# Nanobody variants against a bacterial DUF3764 protein

The target was a DUF3764 domain-containing protein from bacteria.

Target sequence: MPTVIMRGKLEKSYDHWVAAFDAHESARKAVGLNVLYRGHDLNDSGVIHIVMHTPSMETVSKFMQDNAEYIKESGNVPGSVELTVCSDM

Starting nanobody, numbered sequentially rather than by an antibody scheme: EVQLVESGGGLVQPGGSLTLSCAASGFTFSDYSMAWYRQAPGKKRELVAFIFPGGIKAYMDSVKGRFTISRDNAKNSVYLQMNSLRAEDTAVYYCAAYDPYDNPDSWGQGTLVTVSS

The predicted pose of the binder on its target:
């Protein structure tokens, strides 16, 4: 099960984004996404990092596509997401 | 000055229902995302439900299917319809408002919900 490290940028406040992100937990669990970490750069609250386990990169891609409006409304700038795919270990 | 006033809490039996209301003032309500949080004695405050200005909403697993968040922008109010209440839902419920462009969030004083037979 790959580990995905995501870096994104916000156009809305971090407090708004993190509340929206945390509220979205059941949608992630429904497709097998398990968040290990979420937060912002220590010196820039407009840059976020998310670490999660996924069944596949196709799952991540489909989730982002299916939930694009929610993700945009949360403040994550479309097109700002950078992904690093890592081994589970 | 941002003000949030929760109401509708009370004592209810397991399986019962309650509707919480939050009246907001001092800001352009239709621009803000709103949330309900709760805090049981000795526990951390936890997110329950979240709603964007346009009505897109999400719920934590513990309440999904039992609780419904809604908003009425004409009345500057957000609501939480709570159905199938359980003892573990006993908590003080807080309304929160999120400015999308400013980090300070705003909170109400809370309303107590007690689920007990």
């Amino acid at each position: 099960m790959p580990t995905v490290i995501m870096r994104g940028k916000l156009e809305k406040s971090y407090d708004h984004w993190v509340a929206a992100f945390d509220a979205h937990e059941s949608a992630r669990k429904a497709v097998g996404l398990n968040v290990l970490y979420r937060g912002h750069d220590l010196n820039d609250s407009g840059v976020i990092h998310i670490v999660m386990h996924t069944p596949s990169m196709e799952t991540v891609s489909k989730f982002m596509q299916d939930n694009a409006e929610y993700i945009k409304e949360s403040g994550n700038v479309p097109g700002s997401v950078e992904l690093t795919v890592c081994s589970d270990m | 000055e941002v003000q949030l006033v929760e109401s509708g809490g009370g004592l209810v039996q397991p399986g019962g229902s309650l509707t919480l209301s939050c009246a907001a003032s001092g800001f352009t309500f239709s621009d803000y995302s709103m949330a309900w949080y709760r805090q049981a004695p000795g526990k951390k405050r936890e997110l329950v439900a979240f709603i964007f200005p346009g009505g897109i909403k999400a719920y934590m697993d513990s309440v999904k299917g039992r609780f419904t968040i809604s908003r009425d922008n004409a009345k500057n109010s957000v609501y939480l319809q709570m159905n199938s209440l359980r003892a573990e839902d006993t908590a003080v419920y807080y309304c929160a408002a999120y400015d999308p462009y400013d980090n300070p969030d705003s909170w109400g004083q809370g309303t107590l919900v007690t689920v007990s037979s």

All structures and changes in binding described here were computed predictions, and none was checked by experiment.

## Round 1: Ile56Val

Ile56, in the nanobody's CDR2 loop, lay against the target's Glu69 and Tyr70. Shortening it to valine came out behind in the prediction, so the starting design remained the baseline. Val56 reached the same residues but, being one carbon smaller, probably covered them less well.

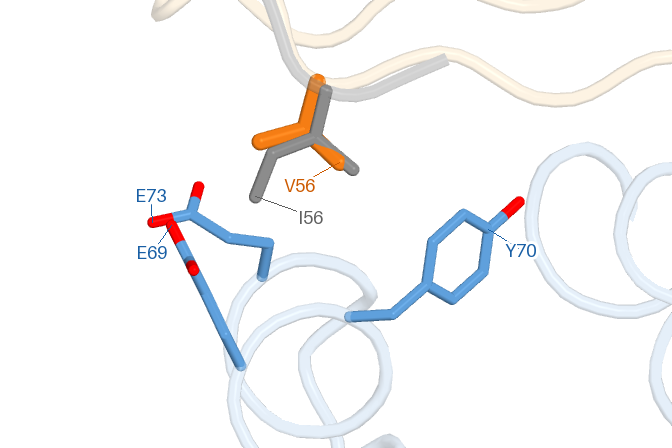
Ile56Val beside target Glu69, Tyr70 and Glu73, with the old side chain gray, the new one orange and target residues blue. Each close-up shows one of several predicted models, with close polar atoms joined by dashes; the text counts only contacts that most of the models share.

## Round 2: Phe50Trp and Asp99Arg

Phe50 in CDR2 covered the target's helical Ala19, Ala20 and Ala23, while Asp99 in CDR3 made a backbone hydrogen bond with target Ser13. The double mutant was predicted to bind far worse and had no reliable pose. Tryptophan may have crowded the alanines, or the charge reversal may have disturbed CDR3.

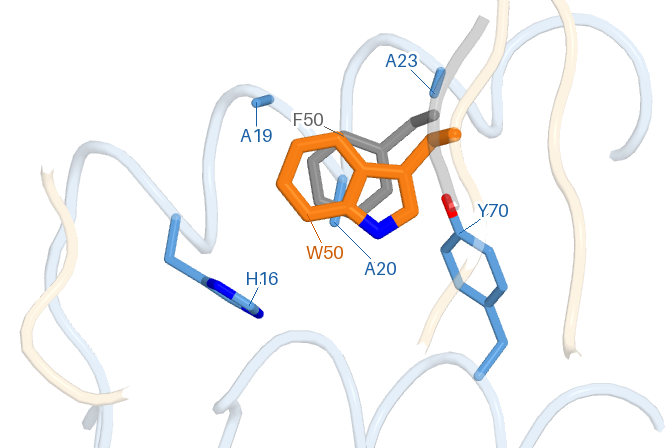
Phe50Trp near target His16, Ala19, Ala20, Ala23 and Tyr70.

## Round 3: Ser33Thr

Ser33 in CDR1 hydrogen-bonded to the target's His16. Threonine was predicted to destabilize the complex severely, leaving its geometry uncertain. Both side chains carry a hydroxyl, which suggests that the added methyl lacked room or turned that hydroxyl away.

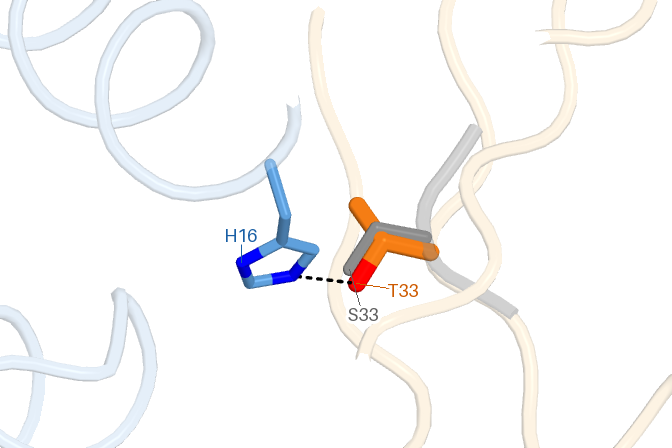
Ser33Thr next to target His16.

## Round 4: Ile56Pro and Asn103Pro

Prolines replaced Ile56, which rested on target Glu69 and Tyr70, and CDR3's Asn103, which grazed target Ser13, Tyr14 and Asp15. The pair came out behind in the prediction. No dependable structure emerged, though proline's restricted backbone could have distorted either loop.

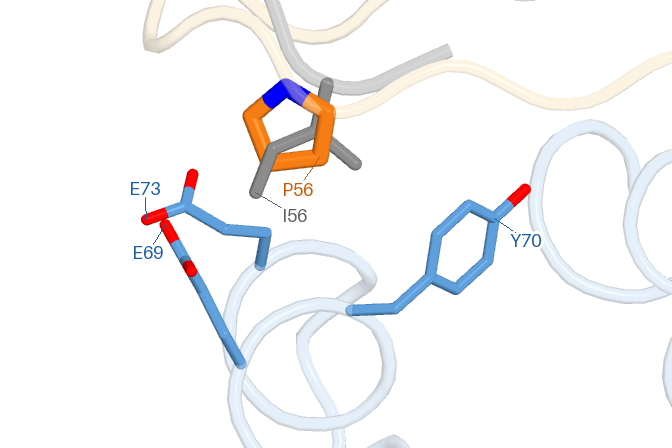
Ile56Pro alongside target Glu69, Tyr70 and Glu73.

## Round 5: Phe52Asp

Phe52 in CDR2 nestled among the target's helical His16, Ala20, Tyr70, Glu73 and Ser74. With aspartate there, the nanobody was predicted to bind much worse and could not be placed with confidence. The mutation probably removed broad aromatic packing while bringing a negative charge near target Glu73.

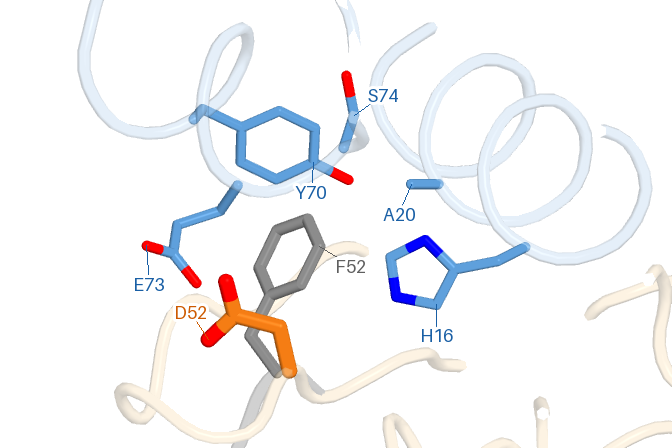
Phe52Asp laid onto the baseline pose, among target His16, Ala20, Tyr70, Glu73 and Ser74.

## Round 6: Pro100Ser

Pro100 in CDR3 leaned on target Lys12 and His16, and its backbone hydrogen-bonded to that of target Ser13. Serine fell far behind in the prediction, with no trustworthy pose. A small, flexible residue plausibly gave up both proline's packing and its hold on the loop's shape.

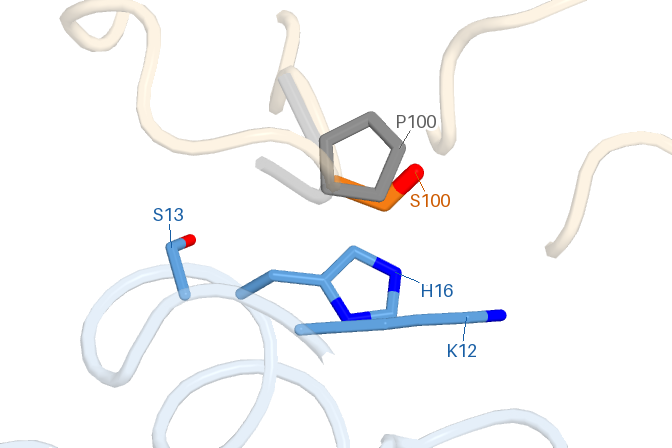
Pro100Ser beside target Lys12, Ser13 and His16.

## Round 7: Ser33Thr and Asp99Asn

This round altered Ser33, the partner of target His16, and Asp99, with its backbone hydrogen bond to target Ser13. Together the mutations were predicted to destabilize the complex greatly, and the contacts were unresolved. Ser33Thr had been very costly alone, so the result said little about asparagine except that it brought no rescue.

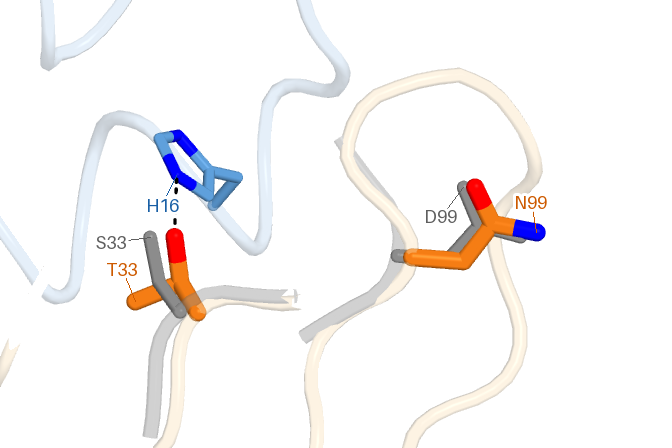
The Ser33Thr and Asp99Asn variant, with target His16.

## Round 8: Ile56Thr and Pro104Gly

Ile56 sat against target Glu69 and Tyr70, while CDR3's Pro104 only brushed target Asp15. The double mutant was predicted to bind better and became the baseline.

Thr56 still touched target Tyr70 and added a hydrogen bond to Glu73, which the similarly sized valine could not offer. Gly104 made a backbone hydrogen bond to target Asp15. Nearby, the nanobody's Asn103 gained hydrogen bonds to the target's Asp15 backbone and Ser45, and its Asp105 no longer sat near the like charge of Asp15. Glycine may have let CDR3 settle more comfortably, but neither mutation was tested alone.

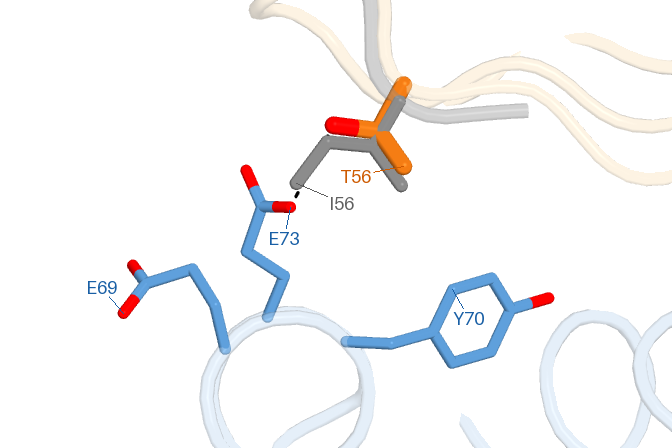
Ile56Thr with target Glu69, Tyr70 and Glu73.

## Round 9: Pro100His

In the new baseline, Pro100 touched target Lys12 and kept its backbone bond to Ser13. Histidine came out behind in the prediction. It preserved both interactions and also reached target His16, so the contacts did not explain the loss. Reduced loop rigidity is one possibility.

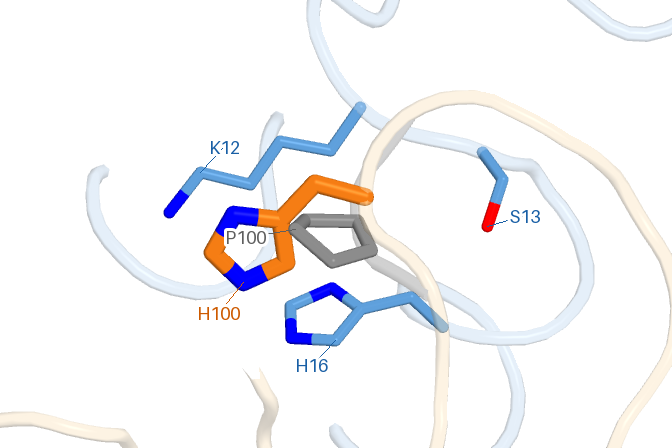
Pro100His near target Lys12, Ser13 and His16.

## Round 10: Pro100Glu

The same proline, beside target Lys12 and Ser13, was changed to glutamate. Predicted binding was essentially unchanged, and the baseline kept proline. Glu100 retained the backbone bond, touched target His16 and formed a salt bridge with target Lys12, while the nanobody's Asn103 lost its bond to target Ser45. The charge pairing may have offset the cost of removing proline.

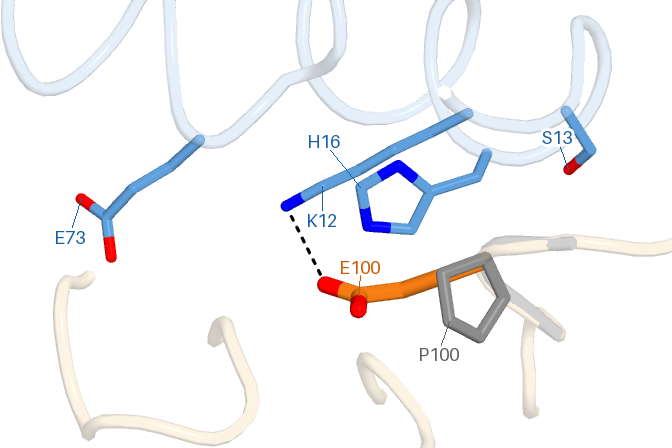
Pro100Glu with target Lys12, Ser13, His16 and Glu73.

## Round 11: Tyr101Gln

Tyr101 in CDR3 made only glancing contact with target Glu11 and Ser13. Glutamine was predicted to destabilize the complex. It found no lasting partner, and among several shifts elsewhere, the backbone bond between nanobody Asp99 and target Ser13 disappeared. The tyrosine may have helped position the loop.

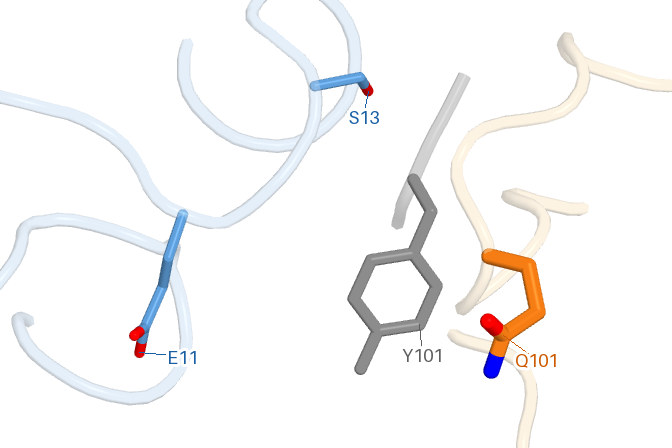
Tyr101Gln beside target Glu11 and Ser13.

## Round 12: Pro100Phe and Asn103Phe

Phenylalanines replaced Pro100, next to target Lys12 and Ser13, and Asn103, which hydrogen-bonded to the target's Ser45 and the backbone of Tyr14 and Asp15. This variant was predicted to bind worse. Phe100 lay along target Glu11, Lys12 and Ser13 without the backbone bond, Phe103 had no stable contact, and nanobody Thr56 lost its bond to target Glu73. Added bulk apparently could not replace those polar interactions.

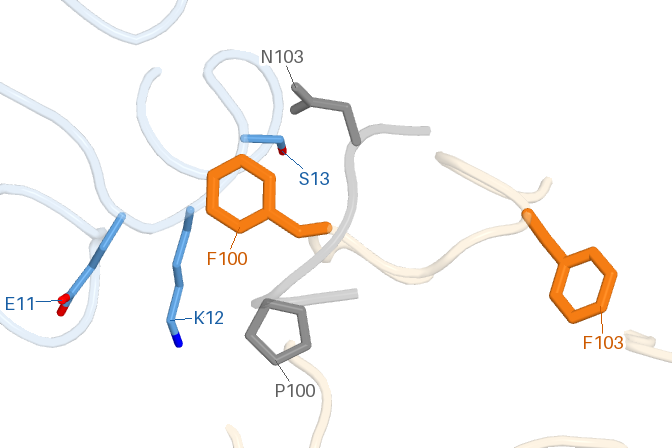
Pro100Phe and Asn103Phe, with the baseline nanobody laid onto the new pose near target Glu11, Lys12 and Ser13.

## Round 13: Gly54Ser

Gly54 in CDR2 had no consistent contact with the target. Serine came out ahead in the prediction and joined the baseline. It hydrogen-bonded to target Glu73, probably giving that carboxylate another hydroxyl partner alongside nanobody Thr56. Packing between nanobody Pro100 and target Lys12 was absent from this particular model.

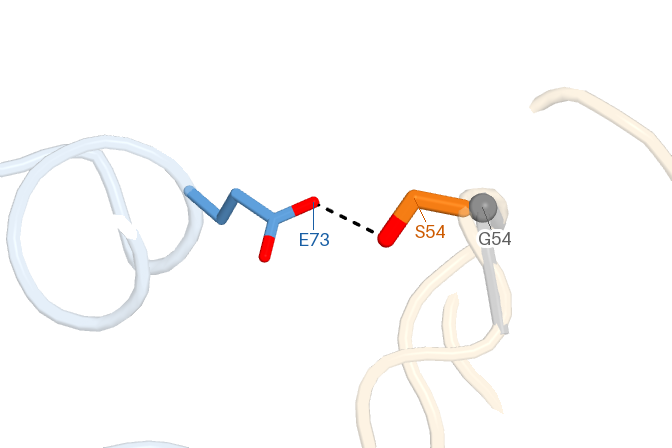
Gly54Ser next to target Glu73.

## Round 14: Phe50Gln

Phe50, still covering target Ala19, Ala20 and Ala23, was swapped for glutamine. The nanobody was predicted to bind far worse, and no convincing pose was found. A flexible, polar side chain was likely a poor match for a patch of methyl groups.

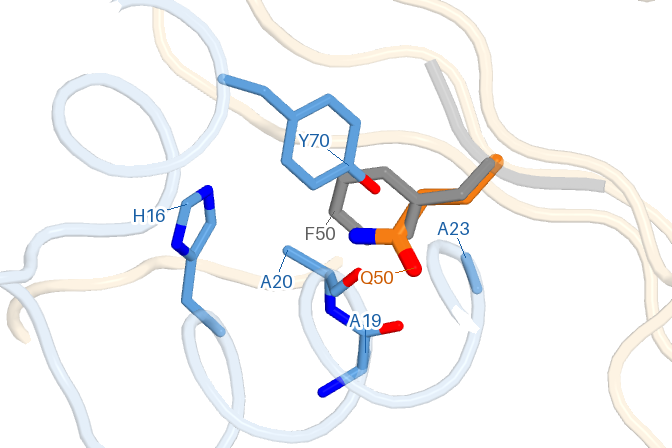
Phe50Gln laid onto the baseline pose, near target His16, Ala19, Ala20, Ala23 and Tyr70.

## Round 15: Tyr59Val

Tyr59 in CDR2 only skimmed target Ala23 and Ser26 in this baseline. Valine was predicted to stabilize the complex and was carried forward. It touched the same residues just as lightly, and nanobody Asn103 lost its bond to target Ser45, so the contacts offered no explanation for the gain.

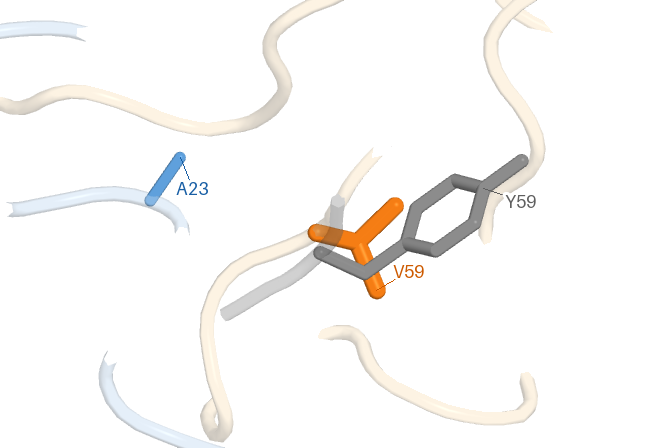
Tyr59Val near target Ala23.

## Round 16: Phe52Asn and Pro100Ala

Phe52 contacted target His16, Ala20, Tyr70, Glu73 and Ser74, and Pro100 was modelled against target Lys12 and Ser13. Replacing both put the design far behind in the prediction, without a credible pose. Lost aromatic packing and a looser CDR3 could each have contributed, in line with rounds 5 and 6.

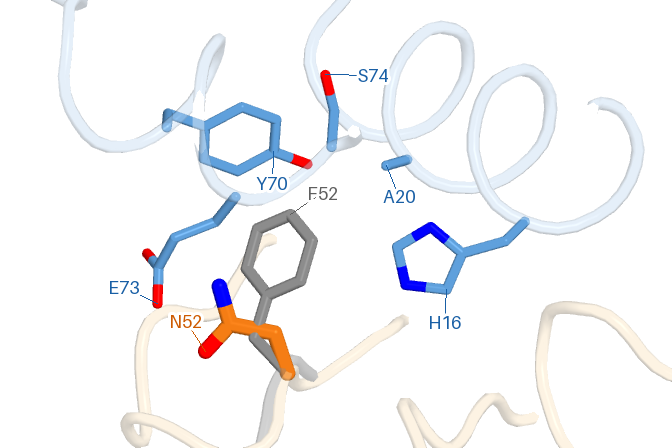
Phe52Asn laid onto the baseline pose, among target His16, Ala20, Tyr70, Glu73 and Ser74.

## Round 17: Tyr98Trp

Tyr98 in CDR3 rested on the target's helical Asp15, His16 and Ala19. The tryptophan variant was predicted to bind worse. Trp98 touched the same residues, but the backbone bond to target Ser13 passed from nanobody Asp99 to Asp102, and neighboring packing changed. The larger ring may have nudged CDR3 into a less favorable arrangement.

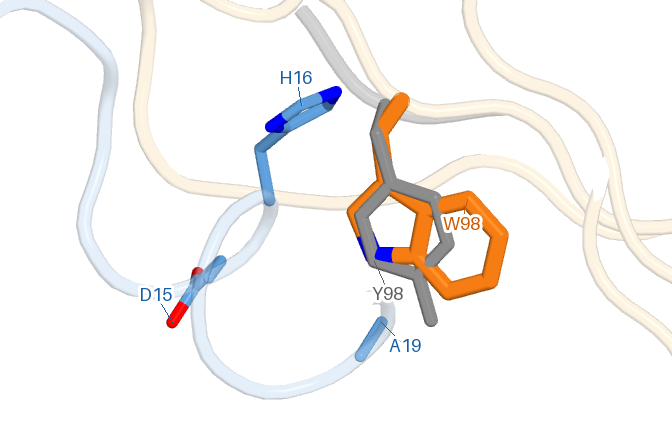
Tyr98Trp beside target Asp15, His16 and Ala19.

## Round 18: Gly104Arg and Asp105His

In CDR3, Gly104 made a backbone hydrogen bond to target Asp15, while Asp105 had no regular partner on the target. The double mutant came out level in the prediction and was not kept. Arg104 scarcely reached that aspartate, but His105 hydrogen-bonded to it, suggesting a roughly even trade.

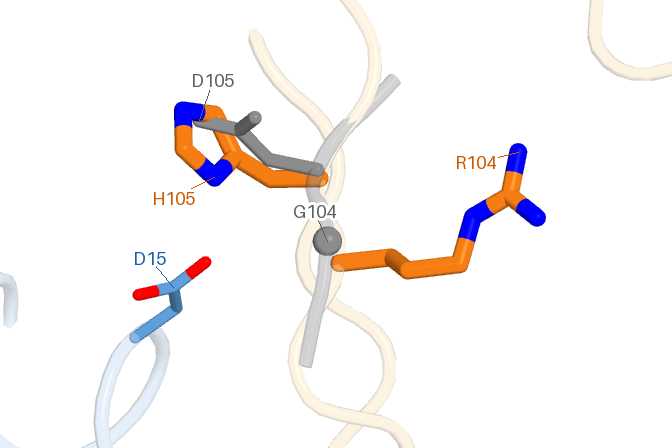
Gly104Arg and Asp105His with target Asp15.

## What this target wants from a binder

The best design came from round 15 and carried Gly54Ser, Ile56Thr, Tyr59Val and Pro104Gly. It was predicted to bind far better than the start, with a confidently modelled interface.

Final sequence: EVQLVESGGGLVQPGGSLTLSCAASGFTFSDYSMAWYRQAPGKKRELVAFIFPSGTKAVMDSVKGRFTISRDNAKNSVYLQMNSLRAEDTAVYYCAAYDPYDNGDSWGQGTLVTVSS

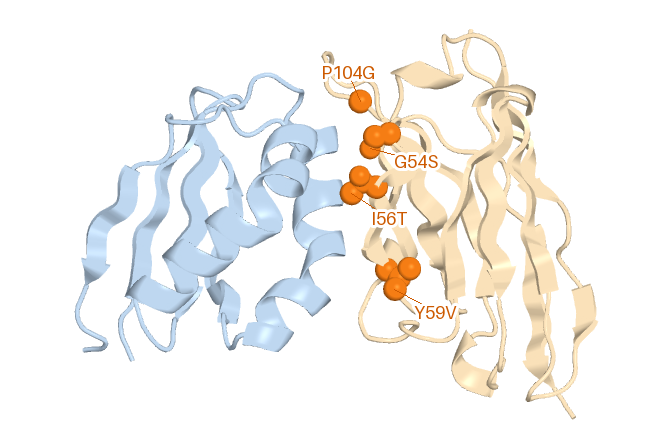
The final complex, with the target pale blue, the nanobody pale orange and side chains that differ from the start as orange spheres.

The predictions favored an aromatic core against the target's helices: Phe50 over the alanine patch, Phe52 between target His16 and Tyr70, and Tyr98 on target Asp15, His16 and Ala19. Around it, they favored small hydroxyl side chains, with Ser33 facing target His16, and Ser54 and Thr56 facing target Glu73. Valine was preferred to tyrosine at nanobody position 59, for unclear reasons.

In CDR3, the favored arrangement hydrogen-bonded along target Ser13 to Asp15, using Asp99, Pro100, Asn103 and Gly104, with Tyr101 possibly supporting the loop. Only glutamate matched proline among the replacements at position 100, and the benefit of Thr56 and Gly104 was seen only as a pair.

The predictions argued against polar replacements for the core phenylalanines, a larger ring at nanobody position 98, and even one extra methyl at position 33. Added contacts alone did not ensure better predicted binding.